User: The target is a bacterial HEPN domain-containing protein: MSENLEKVLQGCFHSKNGRPNLQVVLSNTKNVKQHIDKAHGNLRAMKLMYENDLFDWTVICGYYAMYHAVLAALYKIGIRATAHYCAIAAFKEFYVKRGRVEPKYAIYIKRAKQLEQKYAEFLDKAQENRVIEQYGVEVVTNDDAGWIIEDAKDFVLKIEEVLAE

The starting nanobody, numbered sequentially like the target, is: EVQLVESGGGLVQAGGSLRLSCAASGFTISNWDNTWYRQAPGKEREWVAAILRSGKANYADSVKGRFTISRDNSKNTVYLQMNSLKPEDTAVYYCNVIILEIGGYAKHYWGQGTQVTVSS

The predicted pose of the binder on its target:
């Protein structure tokens, strides 16, 4: 685990066209606040989507709420991230493996990303085939959307708590 | 040149205590998070404890209440006080720092490791 994570991070900080996916930058409280505000916007959207039985969009909003909280946490320590896998790797290294947050928060965002990816792939297939009705039965369920709501709320609150320290 | 040098390992009976030191040079320890890891034979390296640049200490559940991480800024040294040692604490212990320089890359630095052996 630690060796694989170190290799991922080294690759993420390496420039691949002059624009590395992880960059050391000056910490900026404005960027931290902007991403926390986006996290909360996604939590509000998530609730609205769930209340209207839009469970696929509930998952997407829940994931992006957590993702923006990760970006805020990284900006707090002077890291700008542009690729999702790199942001999550940096979060694991600098927050989870520093004991700033419990390991369950890495699990929360991993599960949400996997589910968001499943929805994105299903939607692409449905658009390509124009057979949306056949895929409706296999789309994100109420139960799937339910747990992401609790995970995303817990995640954003925990990050805010850590950022206030 | 950044260097980390661990010391203080050894053989101790279960229930005993050891104090590990990580002497740092080439950077100021209070500017960065400092971390202890350990690696038992045939296992992956695992996180043990961290002291954050703020001075806050955090611990893995397996060592919480038995180990204490601290630092002495005047000696540029991080310590790991290990009490109530168990045979499962047997490992090579490493200190680690990741230095983030603006406009640069993250640089990972590891010490050479110090062996801790706990006999039953």

All structures and binding outcomes here are computed predictions, not measurements.

Briefly describe the binding consequence of D to S at position 33 with A to W at position 106.

Advisor: A steep predicted decline. Binder D33 forms salt bridges with target R98 and R100, and binder A106 rests against target F13. The mutant cannot be placed reliably, so lost charge pairing and crowding by tryptophan are only possible causes.

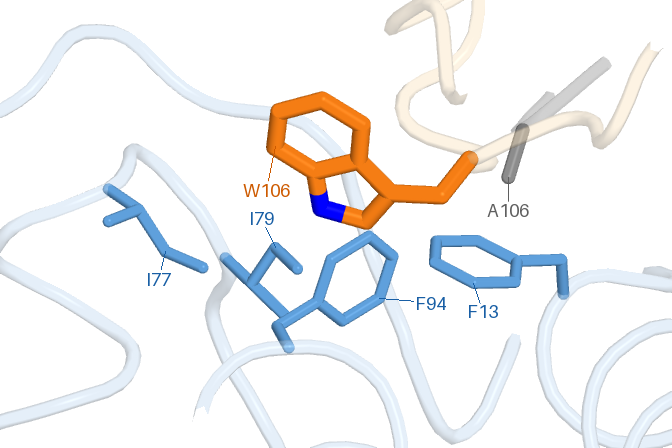
A to W at position 106, overlaid on the template's pose near target F13, with the old side chain gray, the new orange and target residues blue. Here and below, any dashes link polar atoms that lie close in one sampled model; the text counts only contacts that most of the models share.

User: Does a mutant with N to L at position 58, I to R at position 102 and G to P at position 103 bind better or worse than the starting template?

Advisor: Much worse, by prediction, with no dependable pose. In the template, binder N58 and G103 hydrogen-bond to the backbones of target R98 and V24, respectively, while binder I102 meets target L26. Leucine's side chain and proline's backbone cannot donate hydrogen bonds, which may contribute.

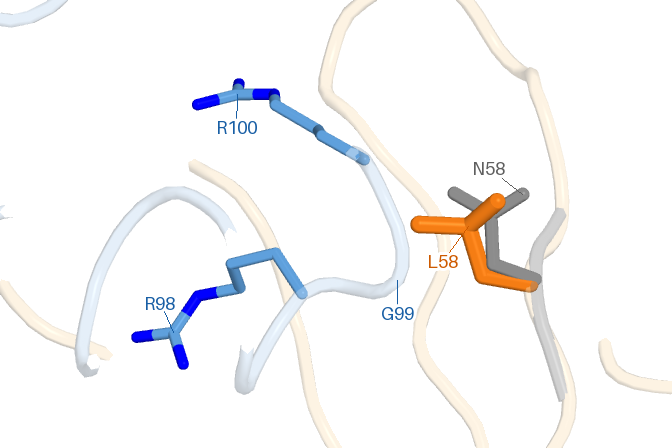
N to L at position 58, overlaid on the template's pose beside target R98, G99 and R100.

User: Characterise the outcome of N to D at position 96, E to W at position 101 and Y to M at position 105.

Advisor: Severely impaired predicted binding. Binder N96 and E101 only graze target R98 and V24, whereas binder Y105 lies against target F13 and H14. The mutant's placement is uncertain, and no single edit can be blamed.

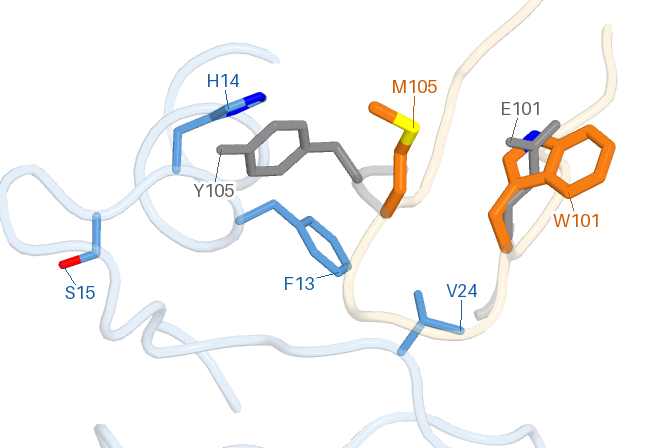
Y to M at position 105 and E to W at position 101, near target F13, H14 and V24.

User: Any penalty from N to S at position 58, N to F at position 96 and I to V at position 98?

Advisor: Yes, a large predicted one, and no trustworthy pose. Serine may not reach the target R98 backbone as asparagine does, phenylalanine adds bulk near that arginine, and valine trims a side chain touching target E93 and F94.

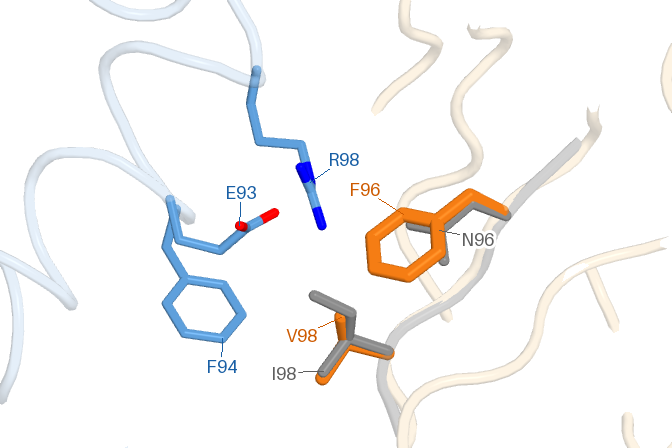
I to V at position 98 and N to F at position 96, overlaid on the template's pose near target E93, F94 and R98.

User: Sum up the consequence of I to F at position 98.

Advisor: Predicted improvement. This CDR3 residue keeps target E93 and F94 and also reaches L9 and F13, plausibly filling more of a hydrophobic patch between helices. Binder A106 gains a backbone hydrogen bond to target H14, and binder L100 replaces Y105 against target F13. This becomes the template.

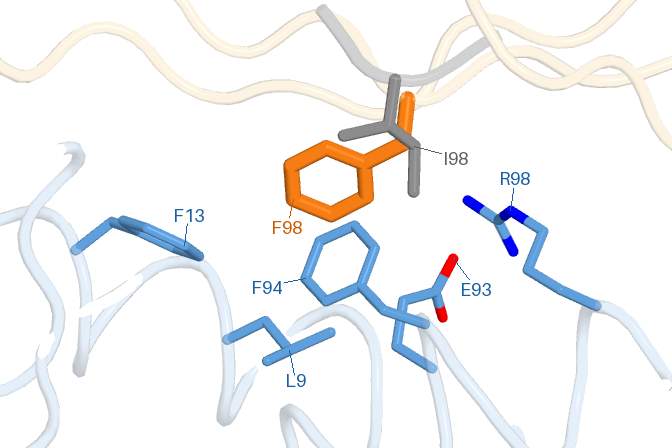
I to F at position 98, among target L9, F13, E93 and F94.

User: I'm considering H to F at position 108. Better or worse than the template?

Advisor: Worse; modelled binding drops. Histidine touches target E6, while phenylalanine adds target L9 and E93. The broader contact does not explain the drop.

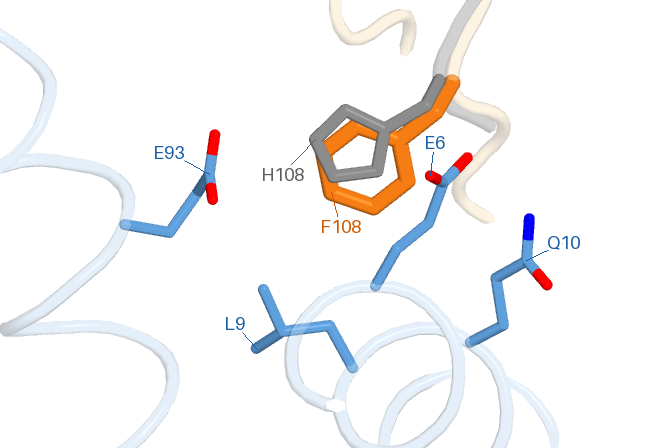
H to F at position 108, near target E6, L9 and E93.

User: Characterise the outcome of Y to S at position 105.

Advisor: Impaired binding is predicted. Tyrosine only brushes target H14, and serine makes no lasting contact. However, binder F98 loses target F13, and binder A106 and W110 lose hydrogen bonds to target H14 and E6, suggesting that tyrosine supports this template's loop arrangement.

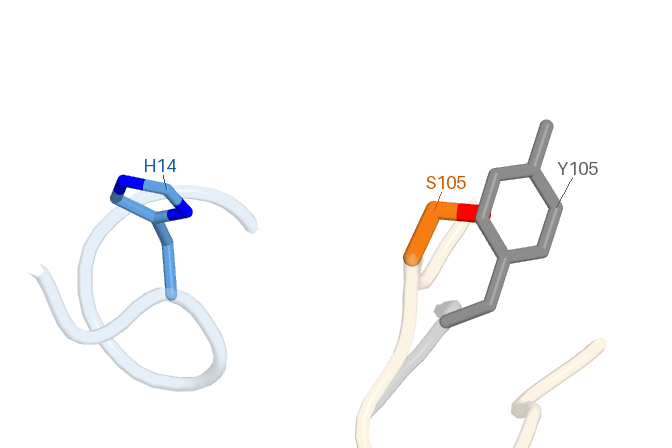
Y to S at position 105, beside target H14.

User: Any penalty from F to V at position 98, E to K at position 101 and Y to S at position 105?

Advisor: None; it's a predicted bonus. Valine retains only target F94, but serine now sits against target F13, and lysine grazes target V24 where glutamate has no stable contact. Binder G103 regains its backbone hydrogen bond with target V24. Since the serine edit hurts alone, the combination may seat CDR3 differently. All three edits enter the template.

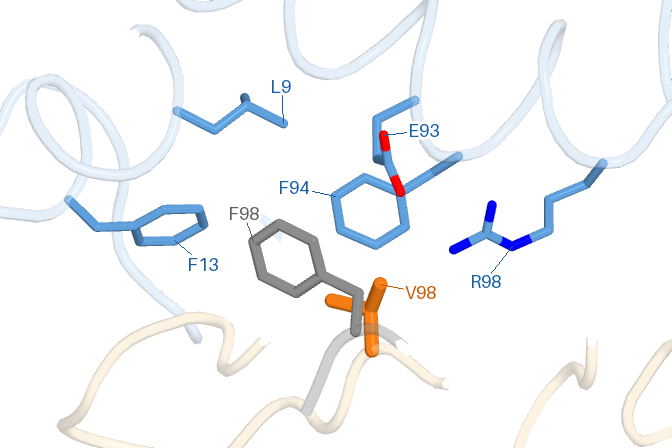
F to V at position 98, among target L9, F13, E93 and F94.

User: Briefly, what follows from D to Q at position 33 with H to N at position 108?

Advisor: A sharp computed decline, without a reliable pose. Neutral glutamine cannot reproduce binder D33's salt bridge to target R98, and asparagine removes the ring lying against target E6. Either could matter.

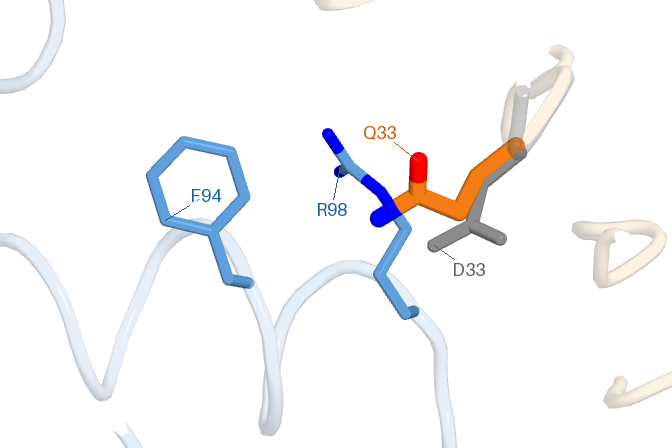
D to Q at position 33, overlaid on the template's pose near target F94 and R98.

User: Does the mutant with T to S at position 35, A to F at position 50 and I to R at position 102 fare better or worse?

Advisor: Far worse, as modelled, and no clear pose emerges. Binder T35 skims target K97 and R98, and binder A50 fits against that arginine, where phenylalanine may be too large. The new arginine also puts charge where isoleucine meets hydrophobic target L26.

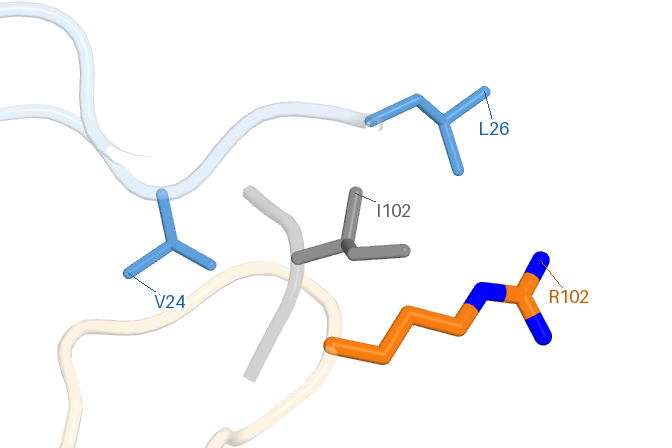
I to R at position 102, overlaid on the template's pose beside target V24 and L26.

User: Characterise T to Y at position 35, K to H at position 56 and V to D at position 98.

Advisor: Greatly impaired predicted binding. With the mutant's pose unresolved, possible causes include bulk beside target K97 and R98, loss of binder K56's salt bridge to target E165, and a charge replacing valine against target F94.

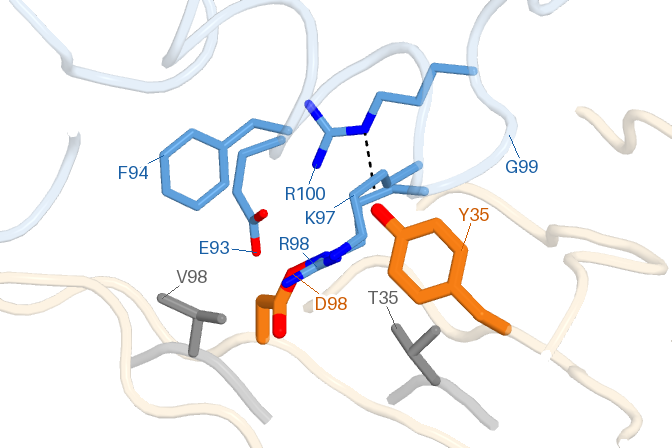
V to D at position 98 and T to Y at position 35, near target F94, K97 and R98.

User: Any penalty from S to G at position 105 with H to F at position 108?

Advisor: None; predicted binding improves, and both edits join the template. Phenylalanine again extends from target E6 to L9 and E93. Glycine touches target F13 more lightly than serine, and binder I102 gains target V24 and V25, although binder G103 loses its hydrogen bond. The same phenylalanine hurts an earlier template, so its value may depend on the surrounding loop.

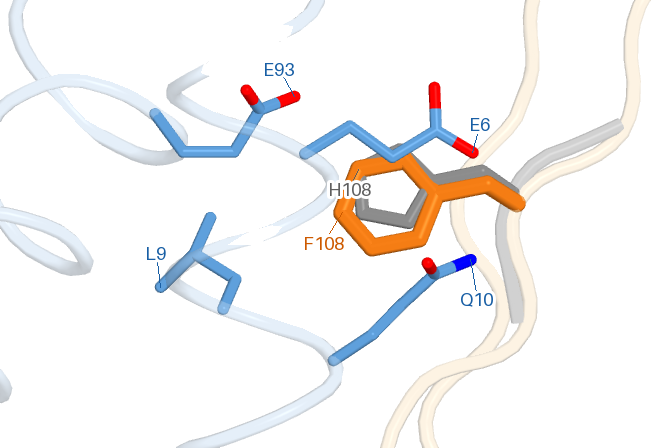
H to F at position 108, beside target E6, L9, Q10 and E93.

User: Describe the consequence of L to P at position 100.

Advisor: A large predicted decline. Leucine spans target V24, I79 and F94; proline keeps only V24. Binder I102 also loses target V25 and L26, so proline probably both removes a hydrophobic anchor and distorts CDR3.

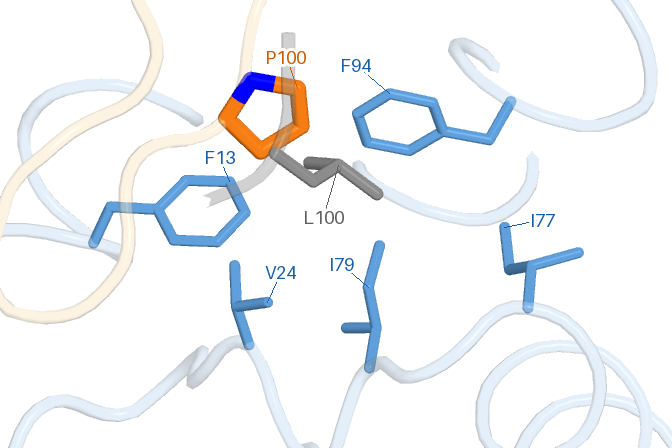
L to P at position 100, among target V24, I79 and F94.

User: I'm weighing D to E at position 33, L to R at position 52 and I to P at position 102. Better or worse?

Advisor: Much worse; expected binding falls. Glutamate keeps the salt bridge to target R100 but loses the one to R98. Arginine pairs with target E165, yet brings positive charge against target R100, leucine's former partner. Proline gives up target V25 and L26.

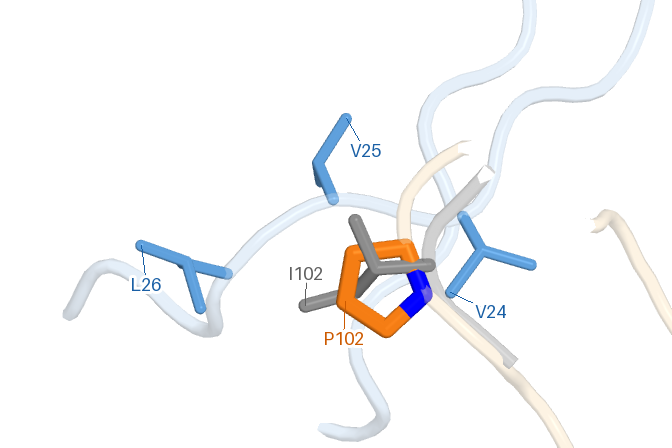
I to P at position 102, beside target V24, V25 and L26.

User: Characterise L to F at position 52 with A to E at position 106.

Advisor: Strongly impaired binding, by prediction. The positions keep their respective target partners, R100 and F13, and glutamate adds a hydrogen bond to target H14. But binder D33 loses its salt bridge to target R98, and binder W47 its hydrogen bond to target K97, perhaps outweighing the gains.

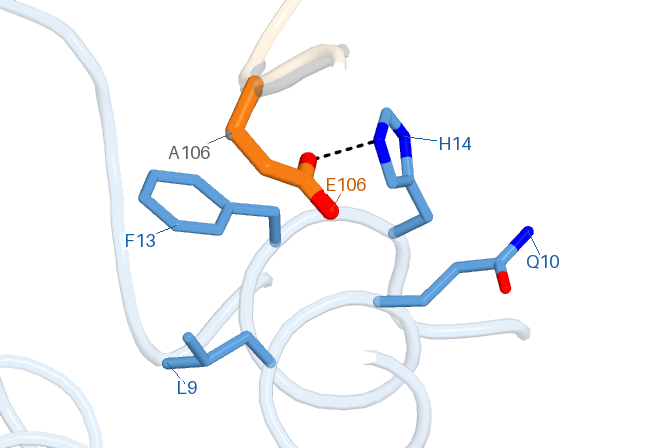
A to E at position 106, near target F13 and H14.

User: Any penalty from T to A at position 35, L to Y at position 100 and G to Q at position 105?

Advisor: Yes, a heavy predicted penalty. Alanine still grazes target R98, tyrosine keeps leucine's contacts while hydrogen-bonding to the target I77 backbone, and glutamine adds hydrogen bonds to target F13 and H14. Binder D33 again loses target R98, which may cost more than these bonds repay.

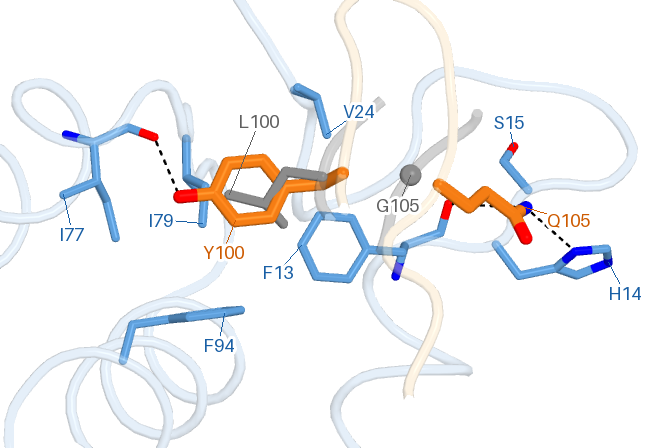
L to Y at position 100 and G to Q at position 105, near target F13, H14, I77 and F94.

User: Sum up T to W at position 35 with N to Y at position 96.

Advisor: A major modelled decline, with no credible pose. Binder T35 lightly touches target K97 and R98, as binder N96 does target E93. Such light contact may still leave too little room for two aromatic side chains.

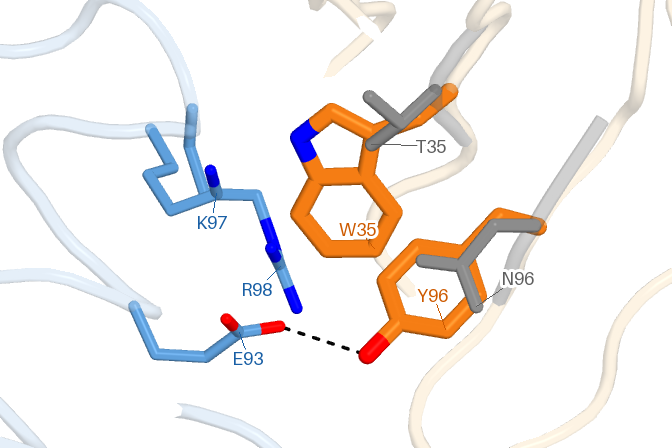
T to W at position 35 and N to Y at position 96, near target E93, K97 and R98.

User: I'm deciding whether to order the mutant with A to S at position 50. How does it compare with the template?

Advisor: Predicted binding is about the same. Both small side chains rest against target R98, and the hydroxyl adds no evident interaction. The template keeps alanine.

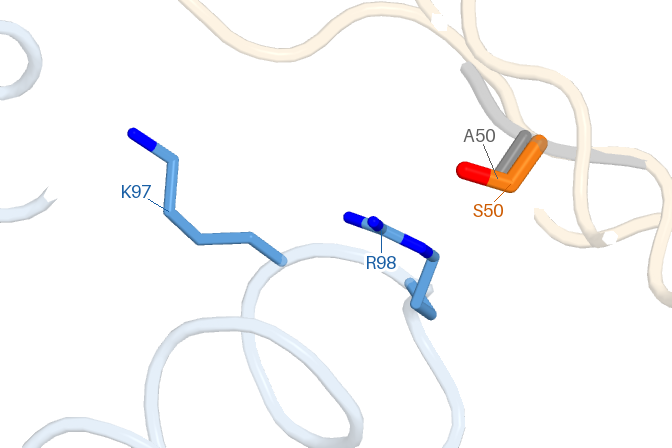
A to S at position 50, beside target K97 and R98.

User: Which design is best overall, and what does this target want?

Advisor: The best carries I to V at position 98, E to K at position 101, Y to G at position 105 and H to F at position 108, and is predicted to bind far better than the start: EVQLVESGGGLVQAGGSLRLSCAASGFTISNWDNTWYRQAPGKEREWVAAILRSGKANYADSVKGRFTISRDNSKNTVYLQMNSLKPEDTAVYYCNVVILKIGGGAKFYWGQGTQVTVSS

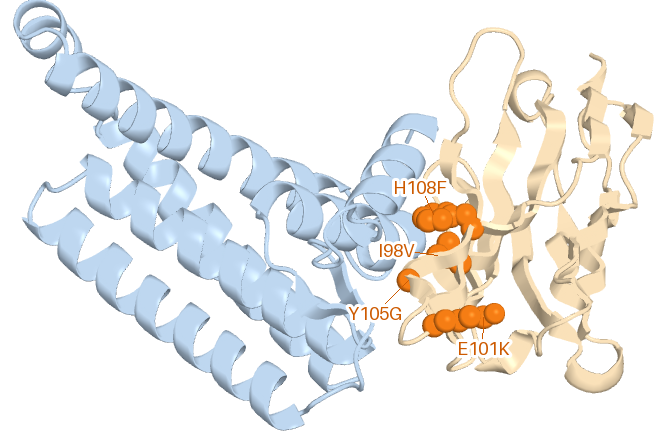
The final complex, with the target pale blue, the binder pale orange and changed side chains as orange spheres.

The predictions favor a binder that grips two areas. Around target K97 to R100, they favor aspartate at binder position 33 to pair with both arginines, W47 and N58 to hydrogen-bond to the target backbone, and a small residue at 50. Binder L52 lies against target R100, and binder K56 pairs with target E165.

On the hydrophobic surface, they favor leucine at binder position 100 against target V24, I79 and F94, isoleucine at 102 along target V24 to L26, and a nonpolar residue at 98 against target F94. Binder A106 covers target F13. Choices at binder positions 98, 105 and 108 appear to depend on the rest of CDR3 and are best judged in combination.

They disfavor proline at binder position 100. Less certainly, because those edits come in groups, they also disfavor replacing binder D33, bulk at 35, 50 or 96, and arginine or proline at 102. Extra hydrogen bonds elsewhere do not appear to compensate for losing the salt bridge to target R98.